# Side-chain replacements in a minibinder against Doc toxin

The target was the bacterial Doc toxin (death on curing protein).

Target sequence: MSFTVVILHSAKIHLKDLKSYLTRQFSSATWQATYEQLKQAIRRLETQPYVGSIPEEIETLNLSQYRQVICGMNRIIYEVRDQTVYIHIIVDTRKNLQALLLKNLIQ

Starting minibinder: MSLEERAERARREAARLYEEYAEELQRLARAGRLRSEVYELQMLYEGFKGSEDPEQAERLARRFLRLFEEVMRAARQ

Predicted structure:
């Protein structure tokens, strides 16, 4: 069974910001290596959409529709609905997830 | 010494250290110790290894060398 994966506008913005940060602070080669890893993690969700765990920050808010997978220093926050995986957030694991969820859900 | 020669020397030293200590660095990250520093070392390594700009490559390699020394010092504590 294969799921459709949709990268939402918020996640596209996060990818653009990550690209800018990695290219500026490291190099375009660093960005390319990171992007390949992210693409592979996202592609895996097409066949294994439930492999991700529910983040602790989300469990305390009782919003269990969101799952995460970790990819290097980044986390991918997604939800599964009707055979579709929606990618909401792609950010460094050190960022405050609760604040990011509130910002992205209200906006 | 030319920019290209400095960059090559720094890259060789940094690459040697990363490749020699890769297993220990992974062990630290798996244990949760110095995880962000270990990933920064990896990002620097990918950066100077793939850079076609000698100035950028030297800058990244020297950042790597400084951070590597800090990581190994901290790992001994």
């Amino acid at each position: 069974m294969s799921f459709t994966v949709v990268i939402l506008h918020s996640a596209k913005i996060h990818l653009k910001d990550l690209k800018s940060y990695l290219t500026r602070q490291f190099s375009s080669a660093t960005w390319q290596a990171t992007y390949e890893q992210l693409k592979q993690a996202i592609r895996r969700l097409e066949t294994q959409p439930y492999v991700g765990s529910i983040p602790e920050e989300i469990e305390t808010l009782n919003l269990s529709q969101y799952r995460q997978v970790i990819c290097g220093m980044n986390r991918i926050i997604y939800e599964v609905r009707d055979q579709t995986v929606y990618i909401h957030i792609i950010v460094d694991t050190r960022k405050n997830l609760q604040a990011l969820l509130l910002k992205n859900l209200i906006q | 010494m030319s920019l290209e020669e400095r960059a090559e020397r720094a890259r060789r030293e940094a690459a040697r250290l990363y490749e020699e200590y890769a297993e220990e660095l992974q062990r630290l990250a798996r244990a949760g110790r110095l995880r962000s520093e270990v990933y920064e070392l990896q990002m620097l390594y990918e950066g100077f290894k793939g850079s076609e700009d000698p100035e950028q490559a030297e800058r990244l390699a020297r950042r790597f060398l400084r951070l590597f020394e800090e990581v190994m010092r901290a790992a001994r504590q």

Every structure and binding outcome here was computed, and nothing was measured.

## Arg35Glu + Met43Lys

With Arg35Glu + Met43Lys in place, the binder was predicted to fall far short of the starting design. In the binder's second helix, Arg35 had hydrogen-bonded to the backbone of target Gly72, while Met43 lay against target Phe26 and Thr30. The mutant had no reliable docked structure. Losing the hydrogen-bond donor or putting a charge beside Phe26 could have been responsible.

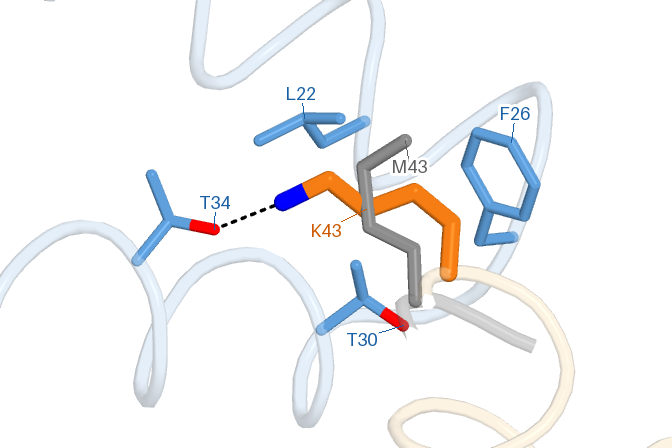
Met43Lys near target Leu22, Phe26, Thr30 and Thr34, with the old side chain gray, the new one orange and target residues blue. Dashes in these pictures mark polar contacts in a single prediction; the text counts only contacts that most of the models share.

## Glu40Leu + Glu46Lys

One would have expected the Glu40Leu + Glu46Lys mutant to bind much more weakly than the working design, still the starting sequence. Binder Glu40 had rested on target Phe26, and Glu46 on target Ala33. Removing both acids and adding a base changed the helix's charge considerably, and no dependable complex emerged.

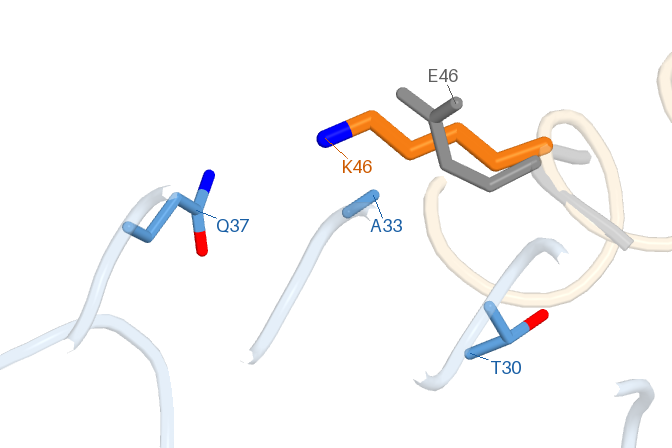
Glu46Lys beside target Thr30, Ala33 and Gln37.

## Ser36Glu + Tyr39Phe

The Ser36Glu + Tyr39Phe mutant was predicted to associate with the target more readily than the working design, and it took over that role. Binder Ser36 had only grazed target Met73 and Arg94, whereas the longer glutamate packed against both, plausibly helped by the arginine's positive charge. Phe39 kept the tyrosine's contacts with target Gly72 and Met73, suggesting that the hydroxyl was dispensable. Binder Gly47 also gained a backbone hydrogen bond to target Ser27.

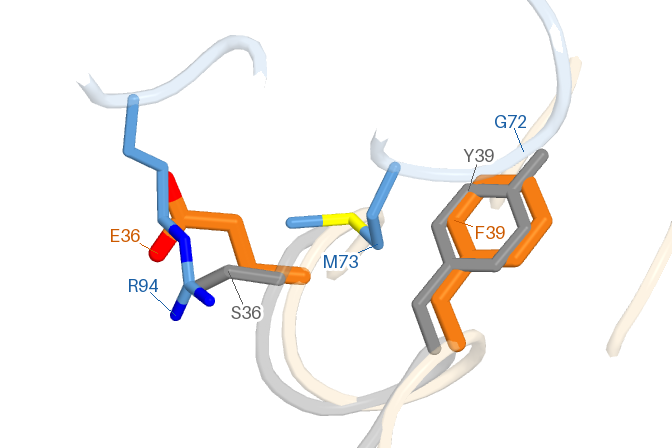
Ser36Glu + Tyr39Phe with target Gly72, Met73 and Arg94.

## Phe39Leu + Glu40Pro

Phe39Leu + Glu40Pro sharply diminished predicted binding. Binder Phe39 had covered target Gly72 and Met73, with Glu40 against target Phe26, but the mutant could not be placed with confidence. Leucine offers less surface than an aromatic ring, and proline tends to disrupt a helix, so either might have done harm.

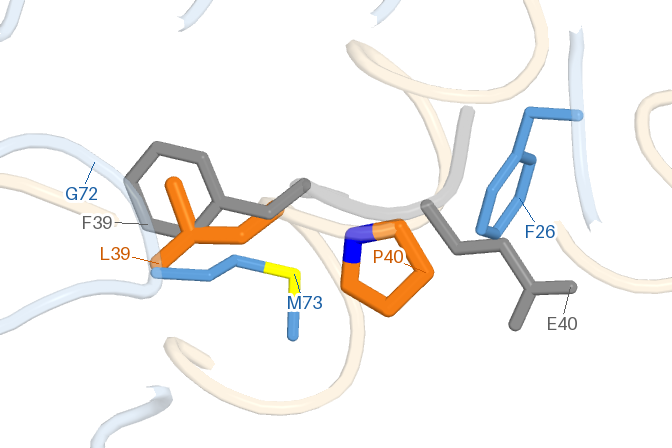
Phe39Leu + Glu40Pro near target Phe26, Gly72 and Met73.

## Leu60Met

With Leu60Met in place, predicted binding fell steeply. Leu60, in the binder's third helix, had packed against target Phe26, and the mutant lacked a credible binding mode. That contact did not explain why another hydrophobic side chain fared so badly.

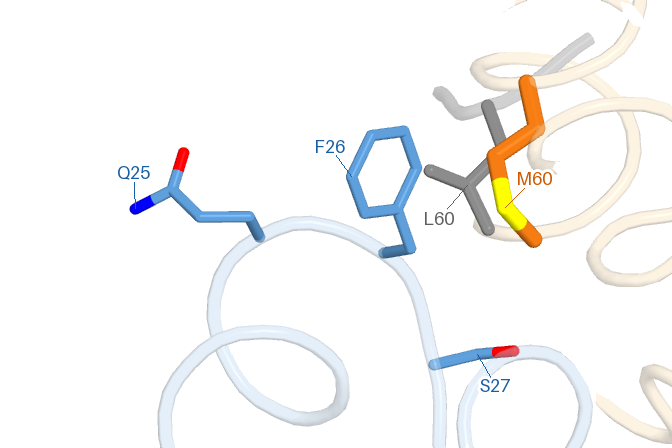
Leu60Met beside target Gln25, Phe26 and Ser27.

## Glu40Gln + Leu60Ala

Glu40Gln + Leu60Ala badly hurt modelled binding. Both binder residues had touched target Phe26, and no trustworthy complex was found once one was neutralized and the other shortened. Their separate effects could not be read from the pair.

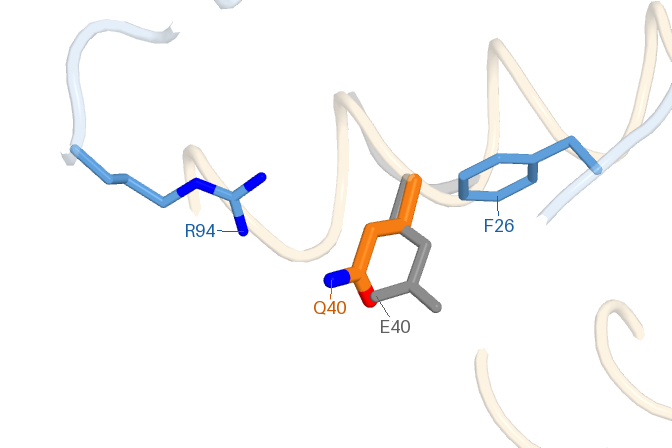
Glu40Gln near target Phe26 and Arg94, with the mutant overlaid on the earlier design's pose.

## Phe39Met + Gln56His

With Phe39Met + Gln56His, the binder appeared in the predictions to underperform the working design by a wide margin. Binder Gln56, in the third helix, had hydrogen-bonded to the backbone of target Phe26 and leaned on Ser27. Histidine may have been unable to reproduce that geometry, while methionine removed the ring facing target Gly72 and Met73. The mutant's placement was unresolved.

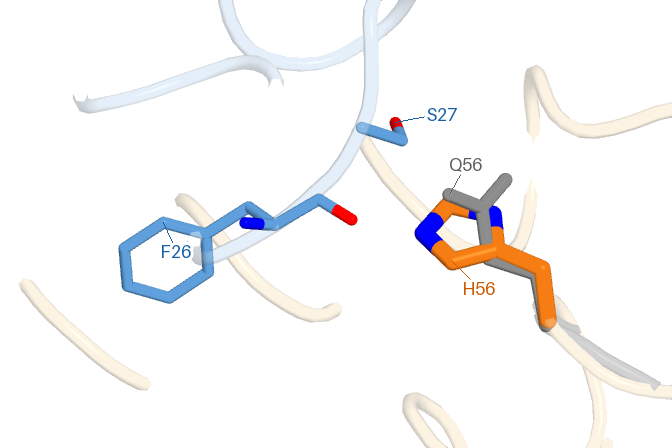
Gln56His near target Phe26 and Ser27, with the mutant overlaid on the earlier design's pose.

## Met43Gln

One would have expected the Met43Gln mutant to bind more tightly than the working design, so it was carried forward. Like methionine, binder Gln43 packed against target Phe26 and Thr30 and had a backbone hydrogen bond with Thr30. These unchanged contacts left the gain unexplained, though a neutral amide of similar length may have suited this partly polar site.

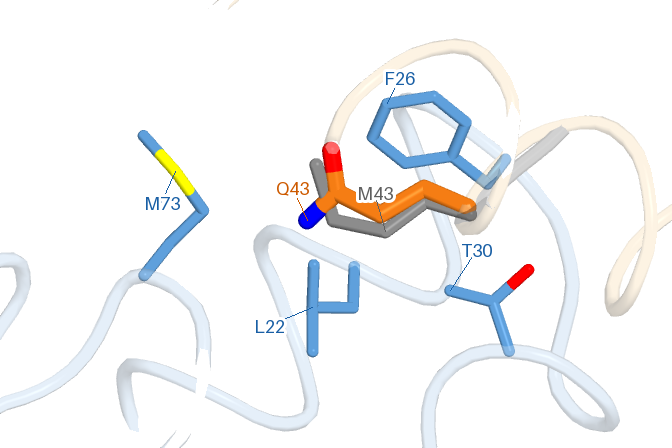
Met43Gln among target Leu22, Phe26, Thr30 and Met73.

## Gln56Tyr

The Gln56Tyr mutant was predicted to associate far less readily than the working design. Binder Gln56 had met the backbone of target Phe26 and the neighboring Ser27, but with tyrosine no convincing complex formed. A slim, neutral amide probably fitted this edge better than a bulky ring.

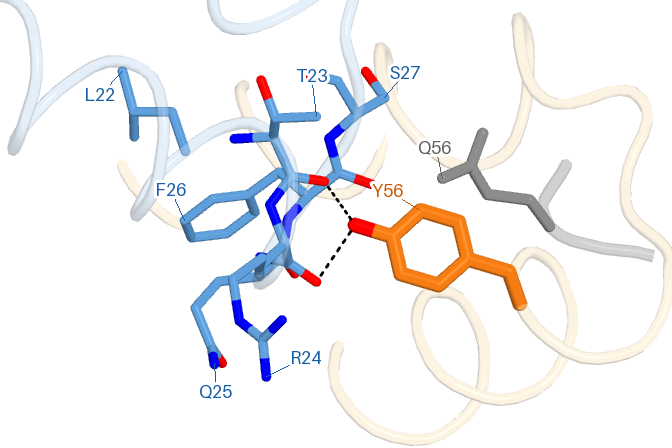
Gln56Tyr beside the target stretch from Leu22 to Ser27.

## Leu44Asp + Gly47Lys

Predicted binding was greatly diminished by Leu44Asp + Gly47Lys. Binder Leu44 had packed on target Phe26, and Gly47 had made backbone hydrogen bonds with target Ser27 and Thr30. The mutant had no reliable pose. Aspartate put a charge against an aromatic ring, and lysine may have crowded a spot where glycine let the helices approach closely.

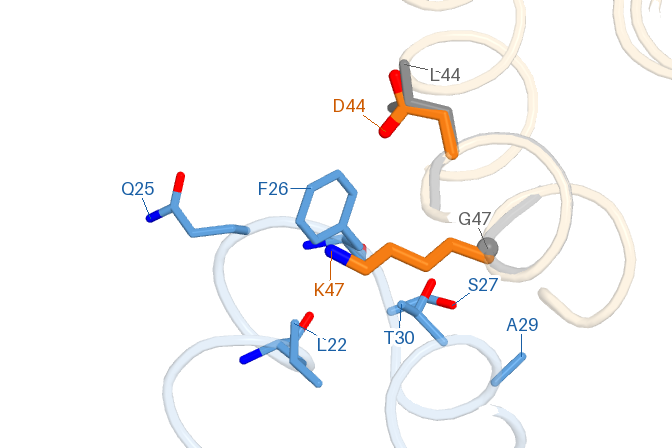
Leu44Asp + Gly47Lys near target Phe26, Ser27 and Thr30, with the mutant overlaid on the earlier design's pose.

## Phe39Met + Gln56Arg

With Phe39Met + Gln56Arg in place, computed binding dropped heavily, and the docking was uncertain. The binder again gave up its ring against target Gly72 and Met73 and its amide at the backbone of target Phe26. Arginine can donate hydrogen bonds, but its length and charge may have made it a poor substitute.

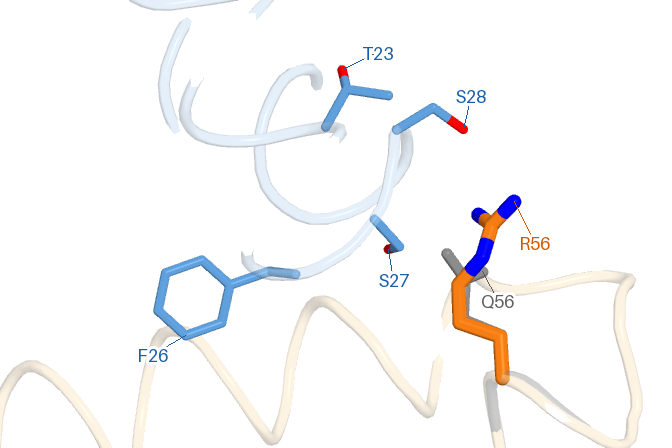
Gln56Arg near target Thr23, Phe26, Ser27 and Ser28, with the mutant overlaid on the earlier design's pose.

## Gln42Tyr + Glu46Leu

Gln42Tyr + Glu46Leu greatly helped predicted binding, and this mutant became the working design. Binder Gln42 had scarcely reached target Gln37, whereas tyrosine hydrogen-bonded to it and packed against target Gly72 and Met73. Leu46 kept the contact with target Ala33 and added Thr30, whose methyl group plausibly suited a nonpolar partner.

Nearby, binder Glu36 formed a salt bridge with target Arg94, and binder Phe39 left target Gly72 while gaining Tyr21 and Asp92. Hydrogen bonds from binder Arg35 to target Gly72 and from binder Gly47 to target Ser27 were lost. The broader packing probably outweighed these losses, though neither replacement could be credited alone.

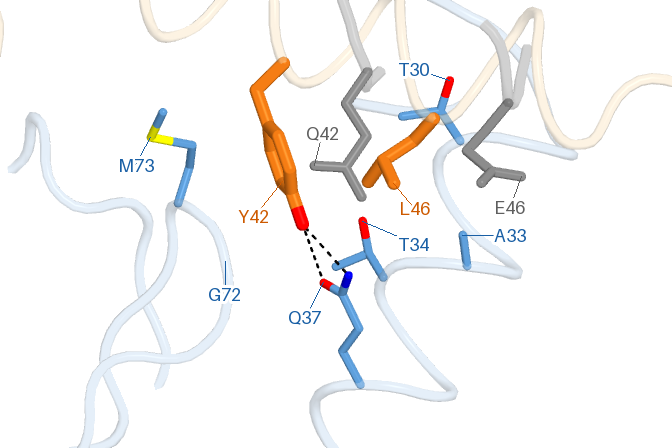
Gln42Tyr + Glu46Leu with target Thr30, Ala33, Gln37, Gly72 and Met73.

## Tyr42Lys + Leu46Ile

With Tyr42Lys + Leu46Ile, the modelled binder appeared to trail the working design badly. Binder Lys42 only brushed target Gln37, losing tyrosine's hydrogen bond and packing, while Ile46 touched target Ala29 and Ala33 instead of Thr30 and Ala33. The binder shifted, and its Phe39 returned to target Gly72 but lost Tyr21, Asp92 and Arg94. Binder Gln56 regained contacts with target Phe26 and Ser27 that had lapsed in the working design, apparently too little to compensate.

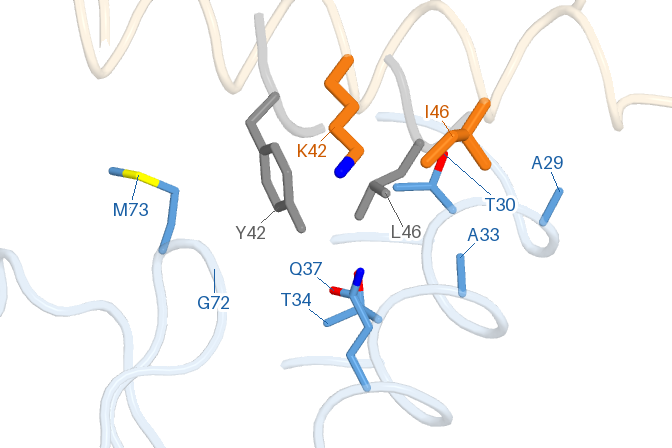
Tyr42Lys + Leu46Ile with target Ala29, Thr30, Ala33, Gln37, Gly72 and Met73.

## Gln43Met + Leu60Tyr

One would have expected the Gln43Met + Leu60Tyr mutant to bind far more weakly than the working design. Binder Gln43 had been nestled against target Leu22, Phe26 and Thr30, while Leu60 now only skimmed target Phe26 and Ser27. Neither new residue kept a stable contact, the binder moved, and its Arg63 lost target Gln25 and Phe26. Methionine had docked at position 43 in earlier designs, so the bulky tyrosine may have contributed.

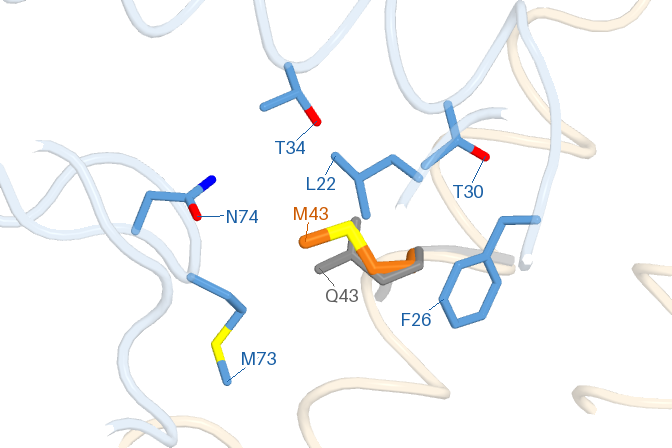
Gln43Met near target Leu22, Phe26, Thr30 and Met73.

## Glu36Ile + Glu40His

The target was predicted to take up the Glu36Ile + Glu40His mutant much less readily than the working design. Binder Ile36 still touched target Arg94 but could not form a salt bridge, while His40 retained the contact with target Phe26. Binder Phe39 lost target Tyr21 and Asp92, and binder Tyr42 lost target Gly72. The charge pair may have helped seat these neighboring rings.

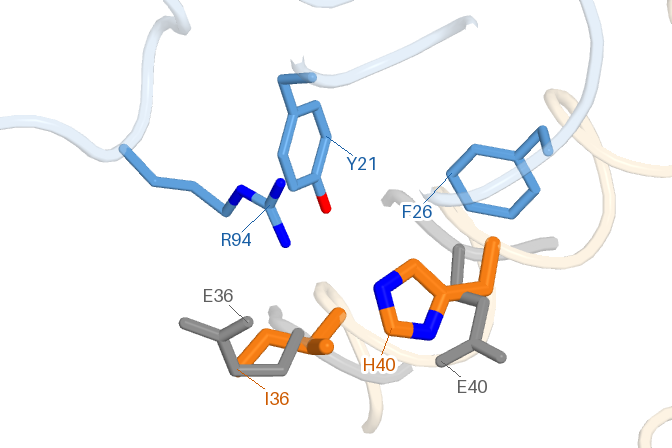
Glu36Ile + Glu40His with target Tyr21, Phe26 and Arg94.

## Glu36Val + Gly50Ile

Glu36Val + Gly50Ile strongly reduced modelled binding. Binder Val36 traded the salt bridge with target Arg94 for simple packing. Ile50 packed on target Ala29, which glycine had hardly reached, but binder Gly47 lost its backbone hydrogen bond with target Thr30. Both the missing charge and the added bulk were plausible causes.

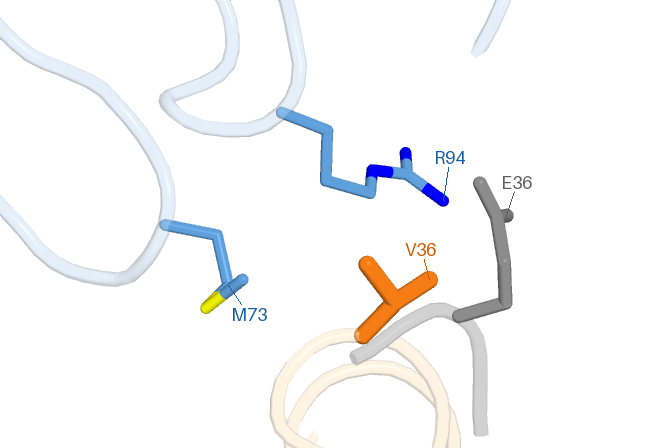
Glu36Val beside target Met73 and Arg94.

## Leu60Ala

With Leu60Ala in place, predicted binding stayed about level, and the working design was kept. Binder Leu60 had been only marginally in touch with target Phe26 and Ser27, and alanine made no lasting contact. Binder Arg63 lost target Gln25 and Phe26, while binder Phe39 picked up Phe26. By this stage, the interface seemed to depend little on the leucine.

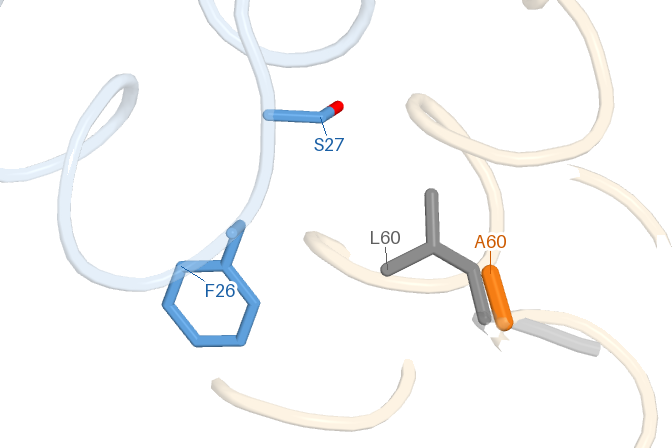
Leu60Ala beside target Phe26 and Ser27.

## The resulting design

The best design carried Ser36Glu + Tyr39Phe + Gln42Tyr + Met43Gln + Glu46Leu. It had a confidently modelled interface and was predicted to bind far better than the starting minibinder.

Final sequence: MSLEERAERARREAARLYEEYAEELQRLARAGRLREEVFELYQLYLGFKGSEDPEQAERLARRFLRLFEEVMRAARQ

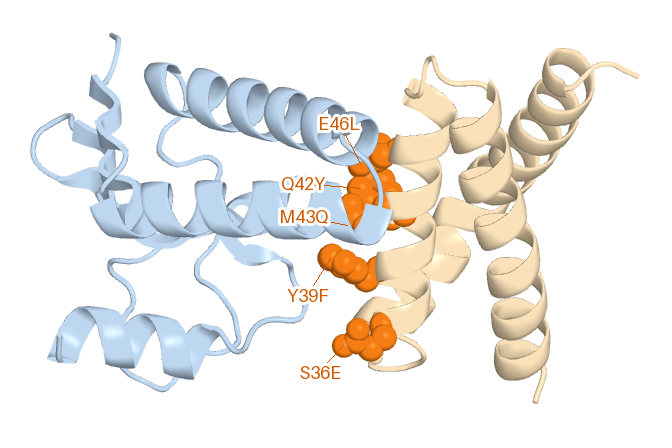
The whole final complex, with the target pale blue, the binder pale orange and side chains differing from the start as orange spheres.

## What the predictions favored against Doc

The binder's second helix carried most of the interface. At one end, the predictions favored an acid at position 36 to pair with target Arg94, beside Arg35, which hydrogen-bonded to the backbone of target Thr93 and Arg94. They favored aromatic rings around target Met73: binder Phe39 also reached Tyr21, Asp92 and Arg94, and binder Tyr42 also met Gly72 and hydrogen-bonded to Gln37.

Along the target's helical face, they favored neutral glutamine at binder position 43, against Leu22, Phe26 and Thr30, and nonpolar leucine at 46, against Thr30 and Ala33. Binder Gly47 kept its backbone close to target Thr30, while binder Glu40, Leu44 and Arg63 surrounded target Phe26.

The predictions disfavored mutants that removed the binder's acid at 36 or 40 or its ring at 39 or 42, put a charge at 43 or 44, or added bulk at 47 or 50. All of these came in pairs, so individual blame remained uncertain. In the third helix, Gln56Tyr and Leu60Met were each strongly disfavored alone in earlier designs, whereas alanine at 60 was tolerated once the second helix had broadened its contacts.